The target is DsbA from Pseudomonas aeruginosa, a thiol:disulfide interchange protein that introduces disulfide bonds into periplasmic proteins.

Target sequence: DDYTAGKEYVELSSPVPVSQPGKIEVVELFWYGCPHCYAFEPTIVPWSEKLPADVHFVRLPALFGGIWNVHGQMFLTLESMGVEHDVHNAVFEAIHKEHKKLATPEEMADFLAGKGVDKEKFLSTYNSFAIKGQMEKAKKLAMAYQVTGVPTMVVNGKYRFDIGSAGGPEETLKLADYLIEKERAAAKK

Starting design, a 71-residue minibinder: NGPWPYELNLAQADAVKEALDELKFEIIERDDEWNFLRVHKYLPSDPGRKIIVVLVVDPDHGEASLIIFLQ

The two are predicted to dock like this:
């Protein structure tokens, strides 16, 4: 239960403002194509669904170039349309179980249409200036968090950690719970 | 302080791979299915700090992306 800054997690020297002031923000940096992210899903999804109302859980795509950016744009598009939660698992399974690349917007739109996502709206949103702006914001956030791999967790824009530093998938979420409580206690002073 | 991704062609990506090998960077992660490489090397002058390099190759479009981190 006792964690050390610089061991299990890194305290960022320049805290990053959260998106909803007044809530404790937990960010998961991820990539749909990452096997470690896929393996983390059975652990992090149930945890995220049980978070109390004062915690805001956010996924952020890691945009390291190439296919990472293509899949990240799909994520941001689905989030913008309000449907990412509904198809989140299906996208992961398409890539890891069905071995689909989902490497072009047309391939994505065809797959997602089978999951109830309007194809023309997906394509127009995917190609919009609004999504390009969100891509740039995601790149800047990942740089500010100093993220170099996925999955990576960031609590309240202050504490960054990953499965390796935390000692395993469940240990990662125990560390997240500890940091959430640390930030909750600090906010009550 | 955070690096911007550098856009590369395939020849430049190959040159980077050779340079990383010659400089003895250690592999953190390699994925041949998705064509990316993540490597690191600790600084000789500051052993608590390291250089991390992420190289993502898109062979279908003849492109690559390179990100260099100092941590």
């Amino acid at each position: 239960d006792d964690y050390t800054a610089g061991k299990e997690y890194v305290e960022l020297s320049s805290p990053v403002p959260v998106s909803q002031p007044g809530k404790i923000e937990v960010v998961e940096l991820f990539w749909y194509g990452c096997p470690h992210c896929y393996a983390f899903e059975p652990t992090i999804v149930p945890w995220s669904e049980k978070l109390p109302a004062d915690v805001h859980f956010v996924r952020l795509p890691a945009l390291f170039g190439g296919i990472w950016n293509v899949h990240g744009q799909m994520f941001l598009t689905l989030e913008s349309m309000g449907v990412e939660h509904d198809v989140h698992n299906a996208v992961f399974e398409a890539i890891h179980k069905e071995h689909k690349k989902l490497a072009t917007p047309e391939e994505m739109a065809d797959f997602l249409a089978g999951k109830g996502v309007d194809k023309e709206k997906f394509l127009s949103t995917y190609n919009s200036f609004a999504i390009k702006g969100q891509m740039e914001k995601a790149k800047k956030l990942a740089m500010a968090y100093q993220v170099t791999g996925v999955p990576t967790m960031v609590v309240n824009g202050k504490y960054r950690f990953d499965i390796g530093s935390a000692g395993g998938p469940e240990e990662t979420l125990k560390l997240a719970d500890y940091l959430i409580e640390k930030e909750r206690a600090a906010a009550k002073k | 302080n955070g690096p911007w991704p550098y856009e590369l062609n395939l020849a430049q990506a190959d040159a980077v791979k050779e340079a990383l090998d010659e400089l003895k960077f250690e592999i953190i992660e390699r994925d041949d299915e998705w064509n990316f490489l993540r490597v690191h090397k600790y600084l000789p002058s500051d052993p608590g700090r390291k250089i991390i390099v992420v190289l993502v190759v898109d062979p279908d479009h003849g492109e690559a992306s390179l990100i260099i981190f100092l941590q």

The site on DsbA includes a loop from Leu63 to Gly66, the helical residues Ile67 and Trp68, the region around Trp31, and another loop from Gln146 to Gly149. The starting design has no reliably predicted position on this target. All structures here are computed rather than measured, as is every verdict on whether a mutation strengthens, weakens or preserves binding. Each candidate mutates the best binder so far, called the parent sequence.

## Candidate 1: positions 65 and 67

The variant with Ser65 to His and Ile67 to Arg shows a predicted gain in affinity. The binder now settles into a defined position. On its fifth strand, His65 rests against target Gly65, while Arg67 lies along target Phe64 and hydrogen bonds to the backbone of Leu63 and Phe64. Arginine plausibly suits this loop because its stem can cover a ring while its tip reaches backbone carbonyls. Both mutations are carried forward, though this comparison cannot separate their effects.

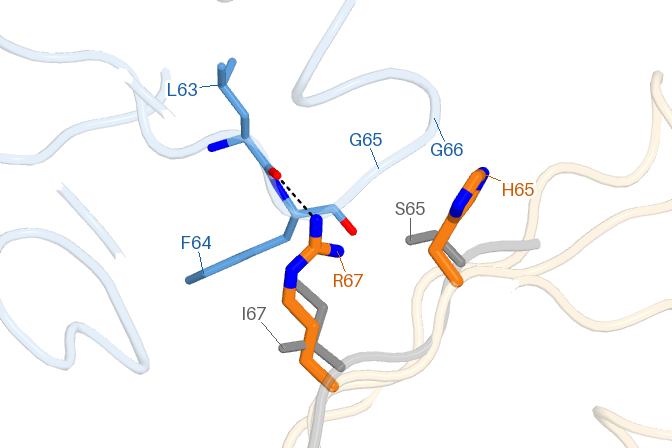
Ser65 to His and Ile67 to Arg beside target Leu63 to Gly66, with old side chains gray, new ones orange and target residues blue. Only one of the repeated predictions is pictured each time, with dashes for its possible hydrogen bonds; only those that persist from model to model count as bonds in the text.

## Candidate 2: positions 29 and 65

Grafting Glu29 to Tyr and His65 to Ile onto the parent sequence greatly loosens its predicted grip. Glu29, on the second strand, only grazes target His36 in the parent, and His65 meets target Gly65. Both replacements are less polar, but the candidate has no dependable placement from which to assign blame.

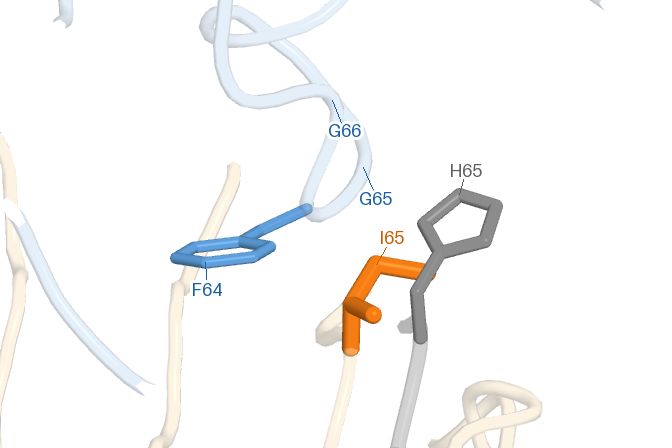
His65 to Ile beside target Phe64, Gly65 and Gly66.

## Candidate 3: position 34

Trp34 to Asn yields a binder predicted to grip about as firmly as the parent. The loop tryptophan touches target Trp31, Ile67, His71 and Lys101, whereas asparagine keeps only Trp31. Contacts shift elsewhere, and new ones, including a hydrogen bond from the binder's Gly2 backbone to target Gln146, may compensate. The parent keeps Trp34.

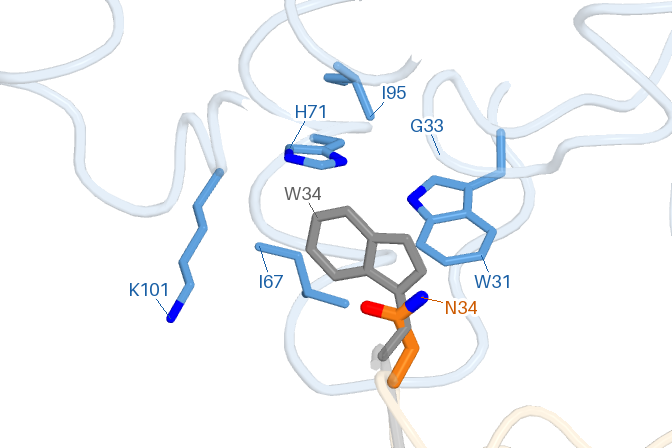
Trp34 to Asn with target Trp31, Ile67, His71 and Lys101.

## Candidate 4: positions 38 and 54

With Arg38 to Leu and Val54 to Leu, predicted affinity falls steeply. In the parent, third-strand Arg38 meets target Gly149 and fourth-strand Val54 meets target Phe64; the candidate cannot be placed reliably. Leucine removes a charge at one position and adds bulk at the other, and either could be responsible.

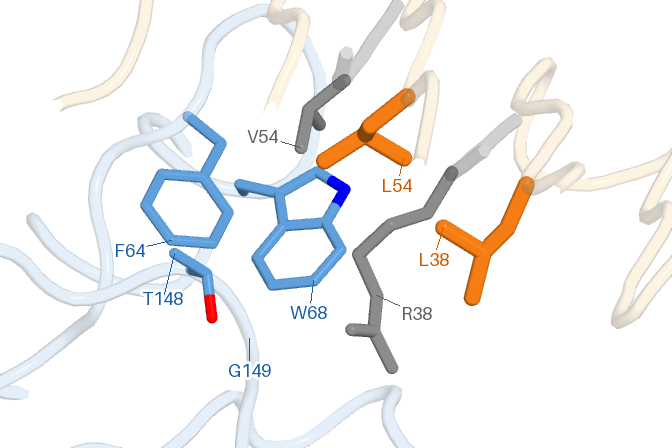
Arg38 to Leu and Val54 to Leu with target Phe64, Trp68, Thr148 and Gly149.

## Candidate 5: positions 65 and 67

The variant with His65 to Ser and Arg67 to Ser shows essentially no change in computed affinity. The serines merely brush the target's Phe64 loop and the arginine's hydrogen bonds vanish, but binder Trp4 gains contact with target Phe64, Lys139 and Ala142. This sequence differs from the start only at position 67, so the earlier gain may owe more to removing isoleucine than to adding arginine. The parent is retained.

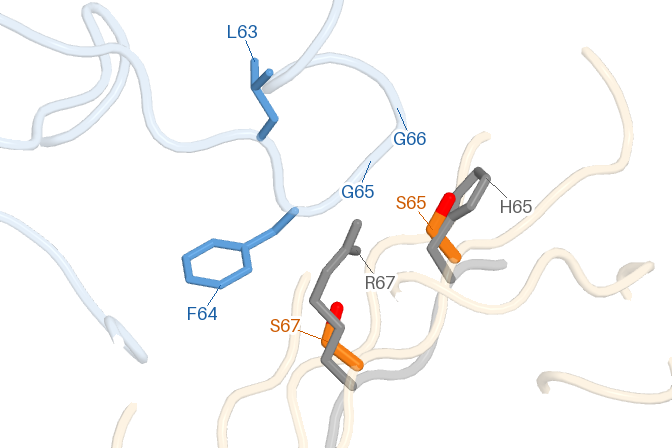
His65 to Ser and Arg67 to Ser beside target Leu63 to Gly66.

## Candidate 6: positions 36, 56 and 71

Introducing Phe36 to Tyr, Val56 to Tyr and Gln71 to Arg sharply weakens the modelled grip. In the parent, these strand residues all reach the target: Phe36 touches Trp31 and Trp68, Val56 touches Phe64 and Trp68, and Gln71 hydrogen bonds to the Gln146 backbone. No trustworthy arrangement survives. Extra bulk and hydroxyl groups may suit the aromatic patch poorly, although losing the glutamine could also matter.

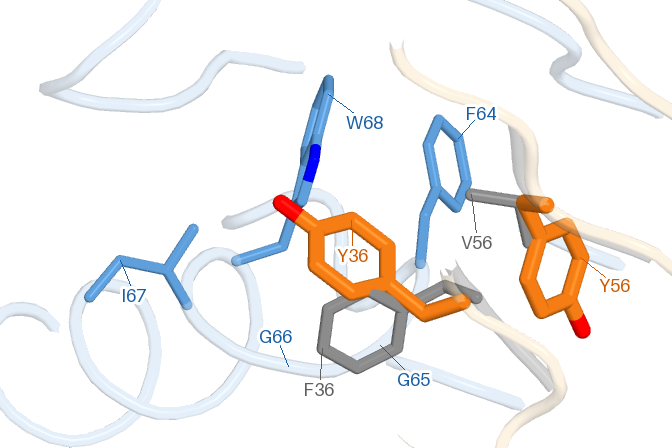
Phe36 to Tyr and Val56 to Tyr near target Phe64 to Trp68, with the old binder overlaid on the new pose.

## Candidate 7: positions 3, 38 and 54

Combining Pro3 to Tyr, Arg38 to Tyr and Val54 to Phe yields a binder expected to hold less firmly. Locally, each gains contact with the target: Tyr3, in a loop, leans on Met143, Tyr38 trades Gly149 for hydrogen bonding to Thr148, and Phe54 reaches Trp68 as well as Phe64. However, binder Val56 leaves target Phe64 and binder Arg67 loses its hydrogen bonds to that loop. The new rings may shift the binder, so added contacts need not mean a better fit.

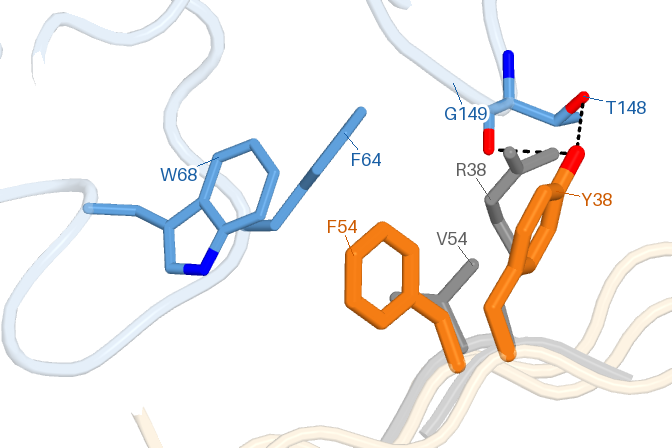
Arg38 to Tyr and Val54 to Phe with target Phe64, Trp68, Thr148 and Gly149.

## Candidate 8: positions 31, 56 and 65

For Asp31 to Asn, Val56 to Tyr and His65 to Tyr, computed affinity drops far below the parent's. The binder's position becomes uncertain. Its Asp31 has no stable contact to lose, so suspicion falls on the tyrosines, which may crowd target Phe64, Gly65 and Trp68 where valine and histidine fit.

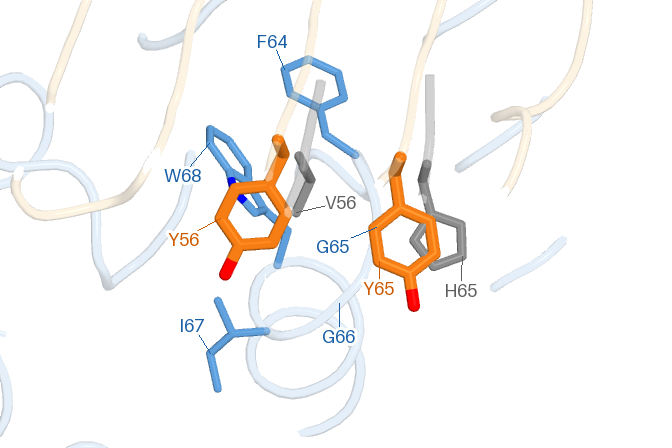
Val56 to Tyr and His65 to Tyr beside target Phe64 to Trp68.

## Candidate 9: position 71

The Gln71 to Ser variant shows a predicted loss in affinity. Glutamine, at the end of the fifth strand, hydrogen bonds to the backbone of target Gln146; with serine, no convincing complex emerges. Serine is also polar but is probably too short to span the gap.

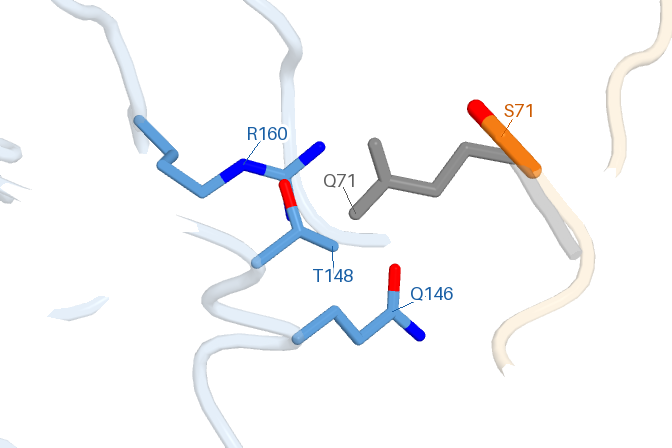
Gln71 to Ser with target Gln146, Thr148 and Arg160.

## Candidate 10: positions 5, 20 and 40

Grafting Pro5 to Ile, Leu20 to Ile and His40 to Glu onto the parent greatly improves its predicted grip. These positions lie in the first strand, first helix and third strand, and none steadily touches the target before or after. Binder His65 gains a hydrogen bond to the backbone of target Gly66, but contacts explain little else. An effect on the fold is plausible, since isoleucine suits strands far better than proline. All three mutations enter the parent sequence, their separate contributions unknown.

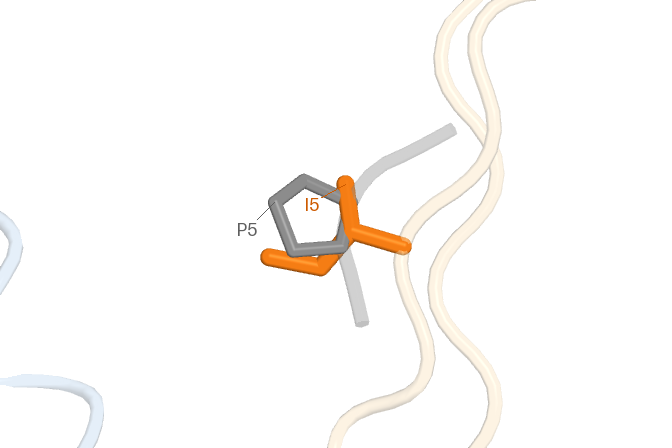
Pro5 to Ile, with no target residue near enough to draw.

## Candidate 11: position 28

Ile28 to Leu yields a binder whose modelled hold is about as firm as the new parent's. Neither isomer makes lasting target contact from the second strand, and binder Phe36 slips off target Trp31 at no evident cost. Ile28 stays.

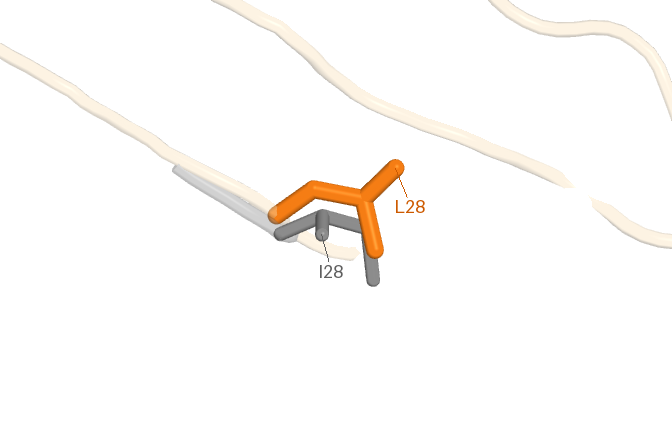
Ile28 to Leu, with no target residue close enough to show.

## Candidate 12: positions 12, 69 and 70

With Gln12 to Glu, Phe69 to Tyr and Leu70 to Ile, predicted affinity stays roughly level. Of these, only position 69, on the fifth strand, engages the target. Tyrosine keeps the contact with target Thr148 and exchanges packing against Val147 for a hydrogen bond to its backbone, perhaps an even trade. The mutations are not kept.

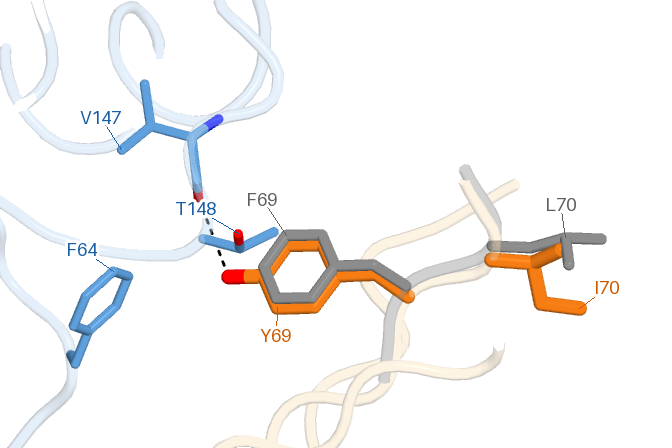
Phe69 to Tyr and Leu70 to Ile with target Phe64, Val147 and Thr148.

## Candidate 13: position 31

The Asp31 to Asn variant shows a slight gain in computed affinity. Both side chains only skim target Pro35 from the second strand, so contacts do not explain why removing the charge might help. Asn31 joins the parent sequence, and its effect here adds to the suspicion against the tyrosines of candidate 8.

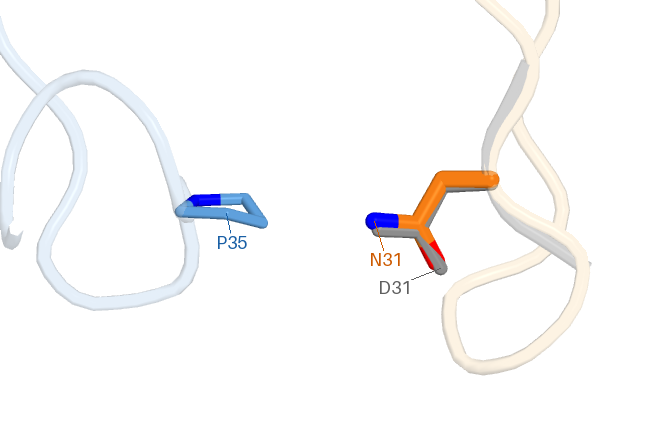
Asp31 to Asn beside target Pro35.

## Candidate 14: positions 34 and 54

Adding Trp34 to Asp and Val54 to Gly severely loosens the predicted grip. The binder no longer docks in a defined way. Asparagine is tolerated at position 34 in candidate 3, so losing the indole alone is an unlikely cause. The new charge may be unfavorable, or glycine may destabilize the strand and uncover target Phe64.

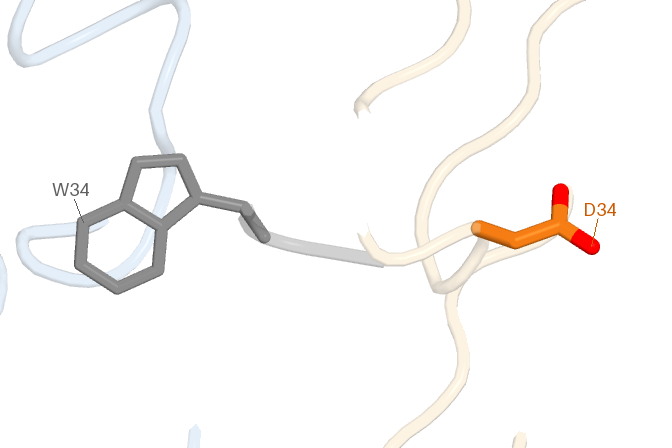
Trp34 to Asp, with the old binder overlaid on the new pose and no target residue near enough to draw.

## Candidate 15: positions 33 and 67

Pairing Glu33 to Trp with Arg67 to Tyr yields a binder expected to grip far less firmly. In the binder's loop, Trp33 lies against target Lys101, which glutamate hardly reaches but may attract by charge. Tyr67 still touches target Phe64 and bonds to the Leu63 backbone, yet the hydrogen bond to Phe64 disappears, as does that from binder His65 to target Gly66. Since serine is tolerated at 67 without such bonds, bulk or lost charge attraction may matter more.

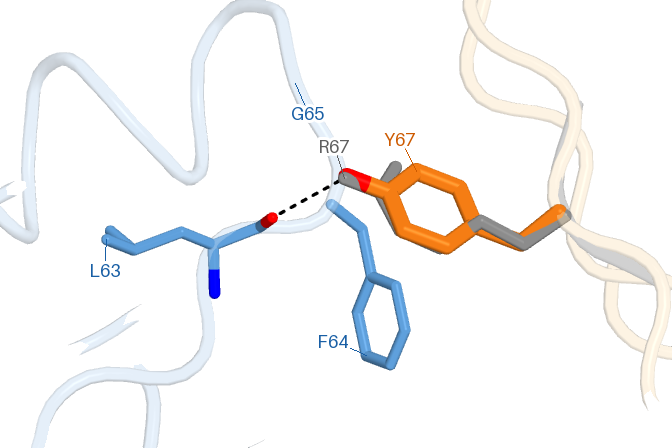
Arg67 to Tyr beside target Leu63, Phe64 and Gly65.

## Candidate 16: position 56

For Val56 to Leu, predicted affinity falls sharply. Valine sits against target Phe64 and Trp68, whereas leucine meets Ile67 instead. Distant contacts also rearrange, with binder Pro3 leaving target Met143. The fit appears tight enough that one extra carbon displaces the binder, and Val56 stays.

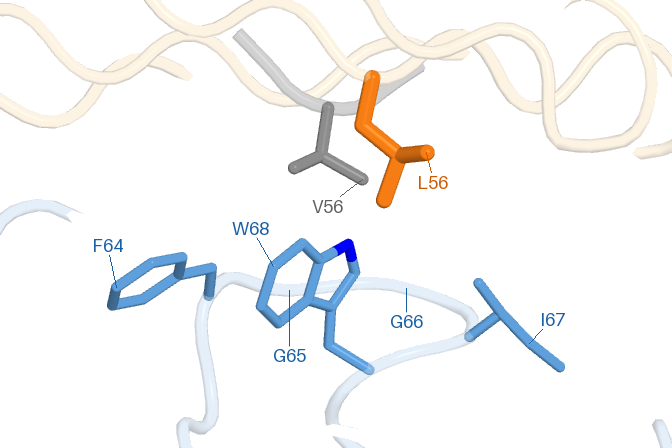
Val56 to Leu beside target Phe64 to Trp68.

## The resulting design

The best design is candidate 13, predicted to bind far better than the start and with a confidently modelled interface. It carries Pro5 to Ile, Leu20 to Ile, Asp31 to Asn, His40 to Glu, Ser65 to His and Ile67 to Arg.

Final sequence: NGPWIYELNLAQADAVKEAIDELKFEIIERNDEWNFLRVEKYLPSDPGRKIIVVLVVDPDHGEAHLRIFLQ

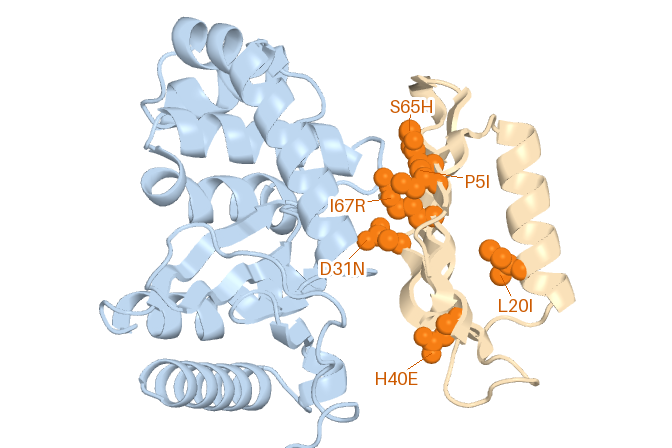
The final complex, with the target pale blue, the binder pale orange and side chains that differ from the start as orange spheres.

The predictions favor a binder sheet that covers target Phe64 and Trp68 with compact valines at 54 and 56, alongside Phe36, which also reaches target Trp31. They favor polar side chains along the target's exposed backbone: His65 and Arg67 at the Phe64 loop, where a serine pair is also tolerated, and the long amide of Gln71 at target Gln146. Binder position 69 accepts phenylalanine or tyrosine against target Thr148, and Trp34, despite its broad contact, can give way to asparagine. The combination of Ile5, Ile20 and Glu40 is favored even though it lies outside the interface.

The clearest changes to avoid are enlarging Val56 and shortening Gln71. On the weaker evidence of combined mutations, the predictions also disfavor resizing Val54, replacing Arg38, and placing isoleucine or tyrosine at 65 or 67.